# Mutating a minibinder against YoeB

The target is the bacterial endoribonuclease YoeB.

Target sequence: MLKLTWTENALKDLDWWQQNDIKMLKKIIQICLEICKNPTTGLGKPEPLKFELQGYWSRRINQEHRIIYAFDENQVTITQCRFHYHK

Starting binder sequence: DNEETKKEVEEAVKEGTARLFFTKDGEEVELIIDKEAGTFTVIFEGIEMEFKLSQYKIFLYVFLQ

Predicted complex (target, then binder):
């Protein structure tokens, strides 16, 4: 049984999506399930992050927003799923 | 049917402890409500997802629609 866990910040992001964009909430949960199945490949252009986020990975939700996560053999941890900036 | 399931989930949240089983796209969805722990857990496709009980509407939006 793989475990999908959320930091408090990620849970706050989910609340925001629930209140502001249900379609995006559905998409985010779908991507999280795909991360659990294939942490390093698949939907959203998975890529390892660098510097202060080394050890974490990113998947695109859309142009503005990303899912940031870490994983091991037993679980995936989502640290955020709302992202307002970036070039 | 989704309306009946929604009512069942909402009543279970009020009662406080429940273990419910549903189907989504031919796959079993297990919902565990634990008011004492303050958690709402979904088990789907071998993945366990734990949320705060206050977020139970995520289940309604994602797994019932």
């Amino acid at each position: 049984m793989l475990k999908l866990t959320w930091t408090e910040n990620a849970l706050k992001d989910l609340d925001w999506w629930q209140q502001n964009d249900i379609k995006m909430l559905k998409k985010i949960i779908q991507i999280c399930l795909e991360i659990c199945k294939n942490p390093t490949t698949g939907l959203g252009k998975p890529e390892p992050l660098k510097f202060e986020l080394q050890g974490y990975w990113s998947r695109r939700i859309n142009q503005e927003h990303r899912i940031i996560y870490a994983f091991d053999e037993n679980q995936v941890t989502i640290t955020q799923c709302r992202f307002h900036y970036h070039k | 049917d989704n309306e009946e399931t929604k009512k069942e989930v909402e009543e279970a949240v009020k009662e406080g402890t429940a273990r419910l089983f549903f189907t989504k796209d031919g796959e079993e969805v297990e919902l565990i409500i634990d008011k004492e722990a303050g958690t709402f857990t979904v088990i789907f496709e071998g993945i366990e997802m734990e949320f705060k009980l206050s977020q139970y509407k995520i289940f309604l939006y994602v797994f019932l629609q």

Every structure and binding outcome here is computed, and none is measured.

## I43R and V62R

Given I43R and V62R, predicted binding to the target drops. Binder position 43 still rests against target M1. At binder position 62, valine touches target L25, K26 and I29, whereas arginine keeps only I29 and adds a hydrogen bond to Q30. Lost nonpolar packing may be the cost, though neither mutation is tested alone. The starting sequence remains the working design.

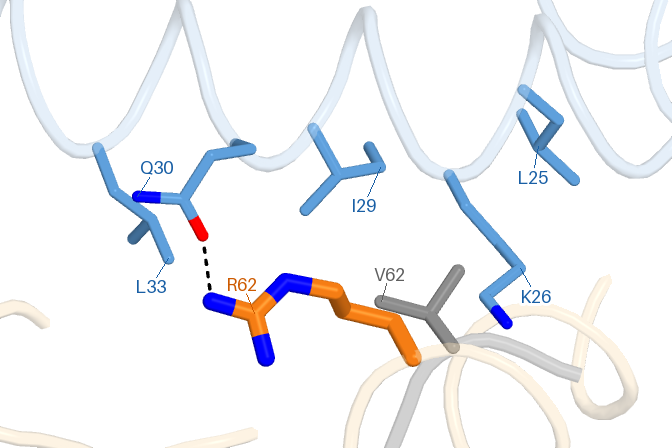
V62R beside target L25, K26, I29, Q30 and L33, with the old side chain gray, the new one orange and target residues blue. Each close-up shows one of several predicted models, with close polar atoms joined by dashes; the text goes by what most predictions agree on, which may be fewer bonds.

## M49Y

The M49Y variant is predicted to be a far weaker binder than the working design. Like methionine, tyrosine contacts target L4 and L33, but binder F44 loses target L33, and binder G46 loses its backbone hydrogen bond to target L2. The rigid ring probably displaces its neighbours, and the mutation is discarded.

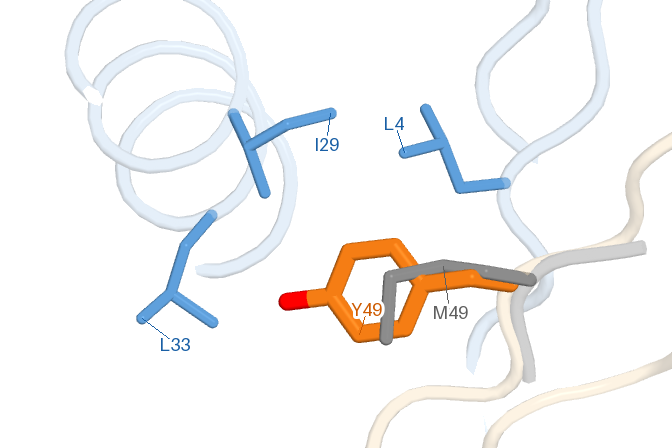
M49Y with target L4, I29 and L33.

## I47L and I58H

With I47L and I58H, binding is expected to decrease sharply. In the working design, binder I47 lies against target L33 and C36, and binder I58 against target L14. The variant cannot be placed reliably on the target, so no new contacts explain the loss. Both isoleucines stay.

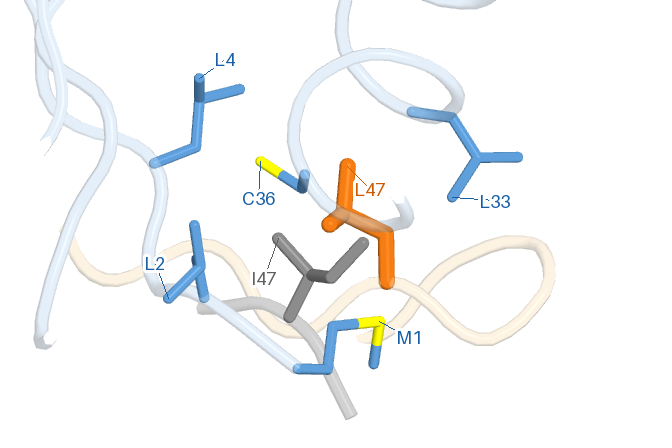
I47L with target M1, L2, L4, L33 and C36.

## Y61T

Modelling suggests that Y61T enhances recognition of the target. Tyrosine lies against Q18, I22 and L25 on the target's helical surface. Threonine keeps I22 and L25, hydrogen bonds to Q18, and takes over the target K26 contact from binder V62. A small side chain with both a hydroxyl and a methyl seems to suit this partly polar patch. Y61T joins the working design.

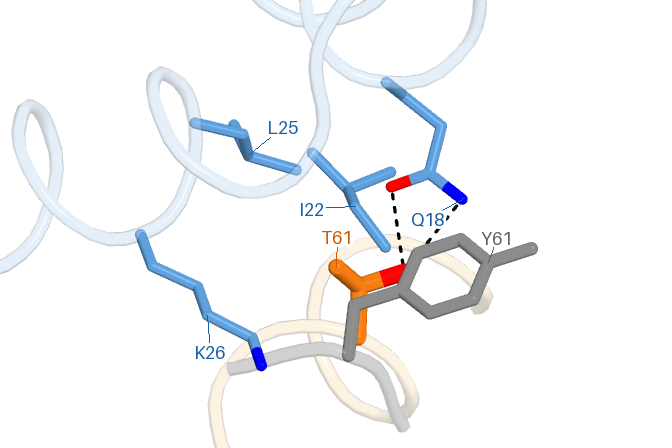
Y61T with target Q18, I22, L25 and K26.

## E45D and F51Y

For the variant carrying E45D and F51Y, computed binding is weaker than that of the working design. Aspartate preserves the salt bridge to target K37, and tyrosine preserves the packing against target W6 and L14, so the contacts do not explain the decline. Burying a hydroxyl could be costly, but the mutations are not separated. Neither is kept.

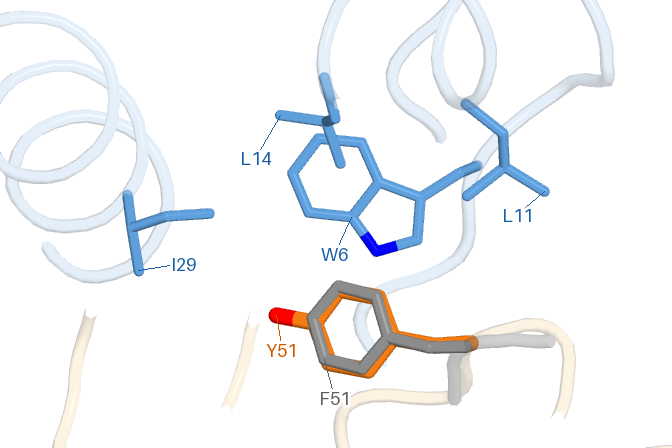
F51Y with target W6, L11, L14 and I29.

## K7R

Given K7R, predicted binding stays level. This position lies in the binder's first helix, where neither lysine nor arginine makes lasting contact with the target. The working design keeps lysine.

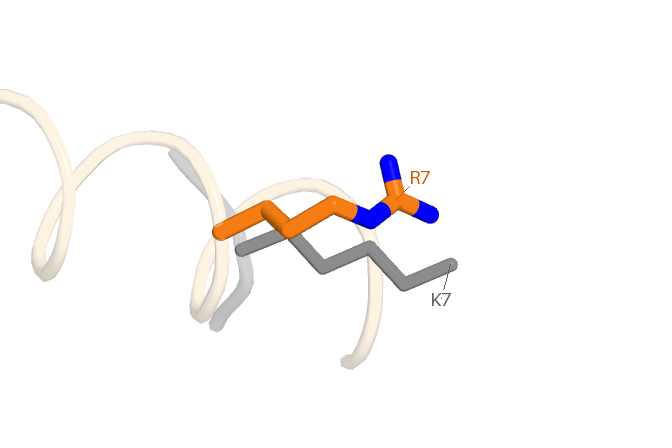
K7R, with no target residue near enough to draw.

## E50I

The E50I variant is predicted to bind about as well as the working design. Glutamate, in the binder's fourth strand, only grazes target L4 and W6. Isoleucine forms a backbone hydrogen bond with L4, an interaction that needs no particular side chain and brings no evident gain. The mutation is not adopted.

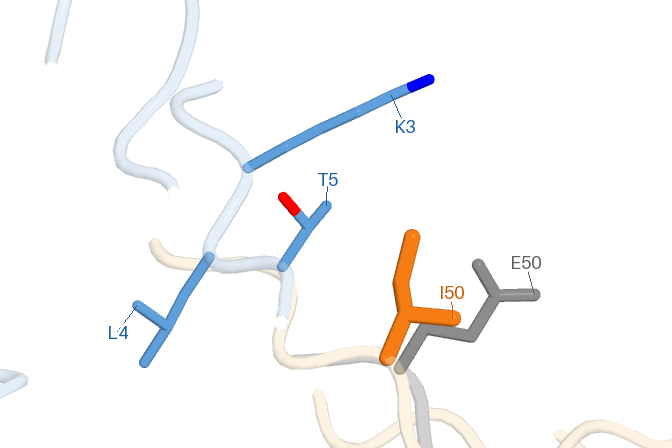
E50I with target K3, L4 and T5.

## I47F

Once I47F is introduced, binding is expected to fall far below that of the working design. Phenylalanine retains target L33 and C36 and also reaches L2 and K37. However, the backbone hydrogen bond from binder G46 to target L2 disappears, as it does with M49Y. An aromatic ring here may pry apart the end of the strand pairing even while touching more of the target. Isoleucine stays.

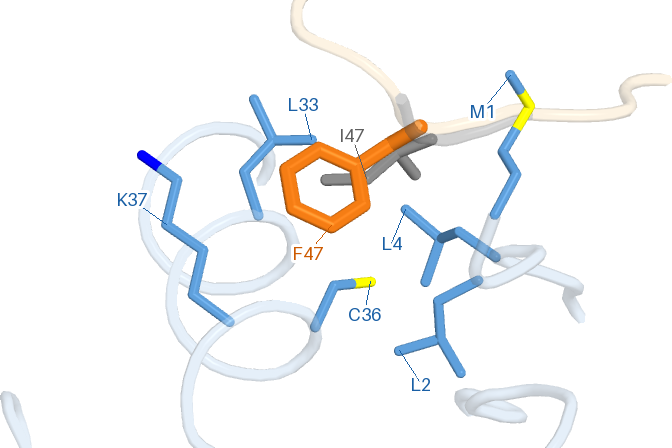
I47F with target M1, L2, L4, L33, C36 and K37.

## I43L and E45I

The predictions suggest that I43L and E45I together improve recognition. Leucine maintains the contact with target M1, while binder position 45 gives up its salt bridge to target K37 and now only brushes it. Exposed salt bridges often contribute little, which could make this one dispensable, but the contacts do not reveal the source of the gain. Both mutations enter the working design.

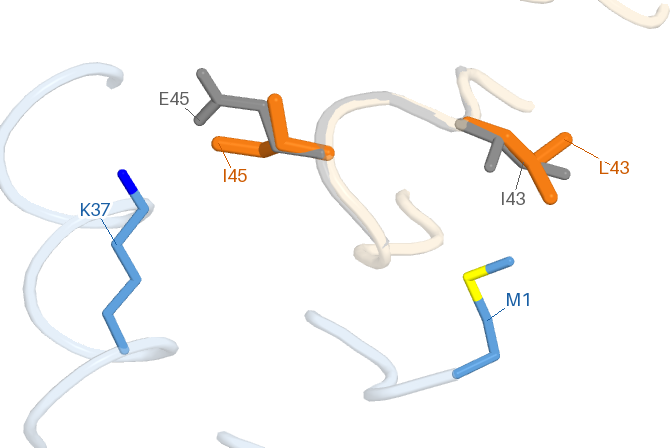
E45I and I43L with target M1 and K37.

## Q55Y and K57Y

For the Q55Y and K57Y pair, modelled binding is weaker than that of the working design. Binder Q55 nestles against target L11 and D15, hydrogen bonding to D15 and the L11 backbone. Tyrosine keeps the L11 packing but bonds to target E8 instead. Binder position 57, previously just skimming target Q18, now packs against it and bonds to target D15. These new interactions apparently fail to replace the glutamine's, and the pair is dropped.

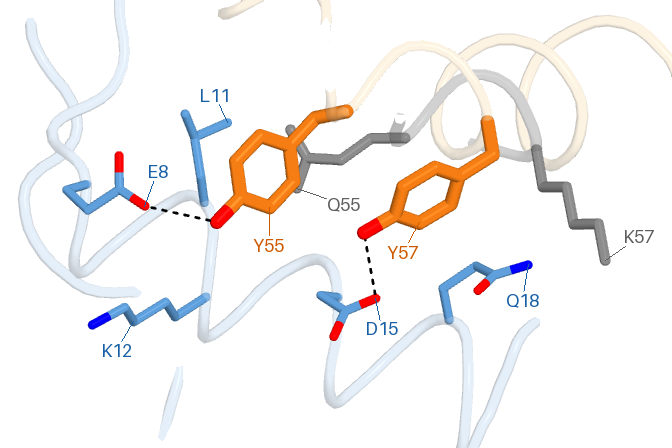
Q55Y and K57Y with target E8, L11, K12, D15 and Q18.

## K24P and M49I

Given K24P and M49I, predicted binding holds about steady. Binder position 24 has no persistent target contact before or after. At binder position 49, isoleucine keeps target L4 and trades L33 for W6, plausibly an even exchange of nonpolar packing. Neither mutation is carried forward.

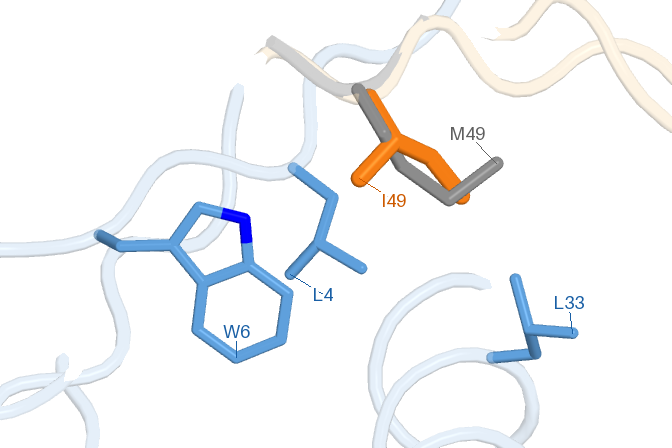
M49I with target L4, W6 and L33.

## E50I on the I43L and E45I background

The E50I variant is again predicted to be much like the working design in binding. Both side chains make only glancing contact with target L4 and W6, and isoleucine also skims K3. This side chain seems to matter little, and glutamate stays.

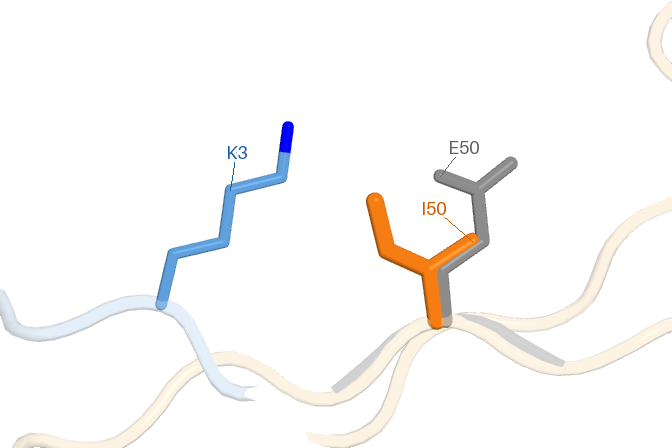
E50I with target K3.

## M49I and Q55N

With M49I and Q55N, binding is expected to decrease. Isoleucine again swaps target L33 for W6. Asparagine, a methylene shorter than glutamine, loses the hydrogen bonds to target L11 and D15 and hardly reaches either. Since M49I is tolerated alongside K24P, Q55N is the likelier cause. The working design is unchanged.

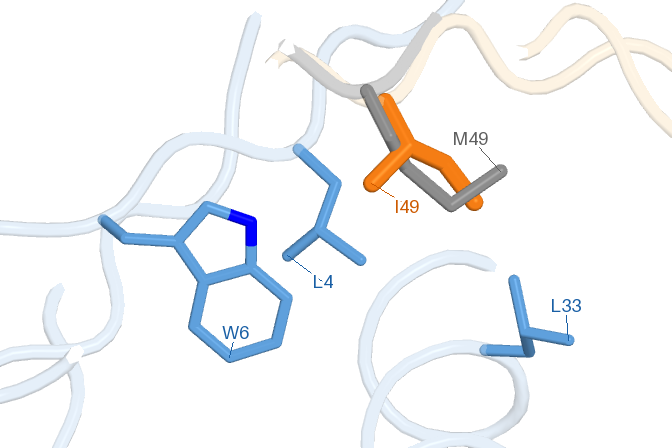
M49I, from the variant with Q55N, beside target L4, W6 and L33.

## K57Y and I58M

Modelling suggests that K57Y with I58M hinders recognition. Tyrosine, like lysine, scarcely meets target Q18. Binder I58 contacts target L14, Q18 and L25 in the working design, but methionine loses Q18, and binder T61 loses target K26. The branched isoleucine may fit this surface better, although K57Y could also contribute. Both mutations are set aside.

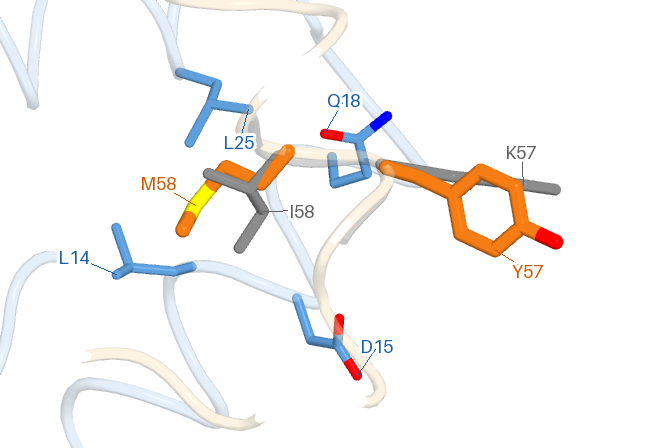
I58M and K57Y with target L14, D15, Q18 and L25.

## F44I and G46V

For F44I combined with G46V, computed binding is far weaker than that of the working design. Beforehand, binder F44 leans on target L33 and binder G46 bonds to the target L2 backbone. The variant has no dependable bound arrangement to inspect. Valine may disfavor a loop shape that glycine allows, or the lost ring may matter. Neither mutation is kept.

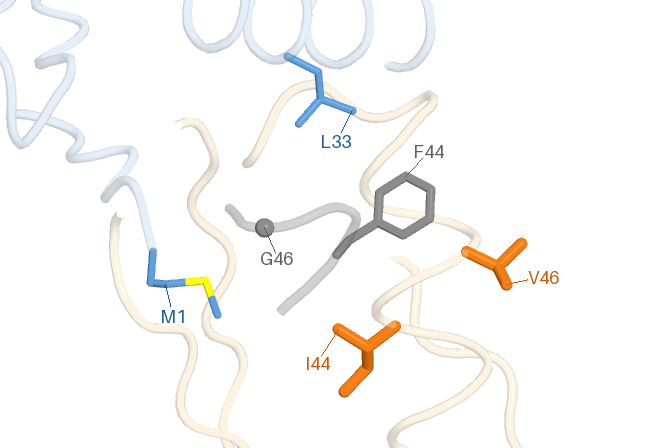
G46V and F44I, laid onto the earlier design's pose, with target M1 and L33.

## Q65N

Given Q65N, predicted binding stays level. Glutamine at the binder's C-terminus has no stable target contact, and asparagine only grazes target K26, consistent with a peripheral position. The mutation is not adopted.

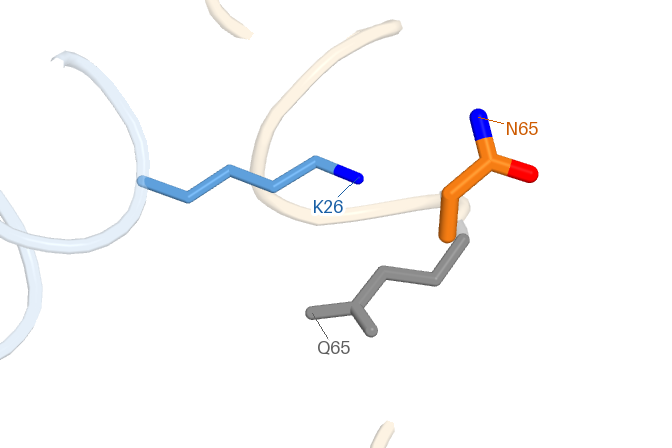
Q65N with target K26.

## The resulting design

The best design carries I43L, E45I and Y61T, and is predicted to bind far better than the starting sequence.

Final binder sequence: DNEETKKEVEEAVKEGTARLFFTKDGEEVELIIDKEAGTFTVLFIGIEMEFKLSQYKIFLTVFLQ

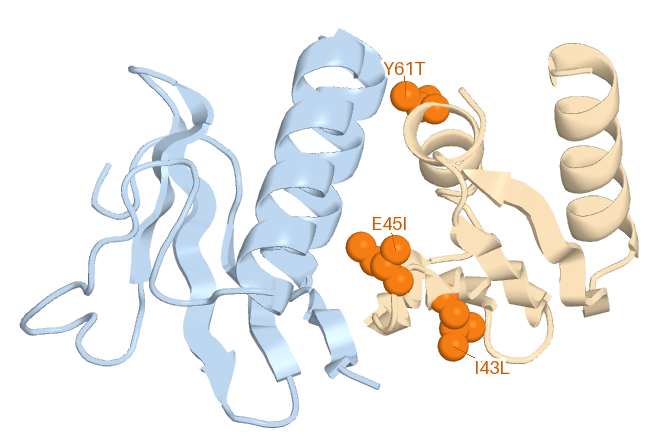
The final complex, with the target pale blue, the binder pale orange and side chains that differ from the start as orange spheres.

## What YoeB wants from a binder

The predictions favor backbone pairing with the target's N-terminal strand, through binder G46 and E48 to target L2 and L4. Nonpolar side chains surround this pairing: binder L43 covers target M1, binder F44, I47 and M49 gather around target L33, and binder F51 meets target W6 and L14. Binder position 45 can be isoleucine, at least alongside L43, with no salt bridge to target K37.

Along the target's helices, the predictions favor a compact threonine at binder position 61, bonding to target Q18, and a glutamine at 55, long enough to bond to target L11 and D15. Binder I58 and V62 supply branched nonpolar packing, while binder K52, never mutated here, pairs with target E8.

The clearest changes to avoid are aromatic rings at binder positions 47 and 49, where the predicted losses are large. Paired mutations also argue for caution at binder F44, G46, F51, Q55, I58 and V62. Overall, the predictions favor side chains that fit without disturbing the backbone pairing over those that simply touch more of the target.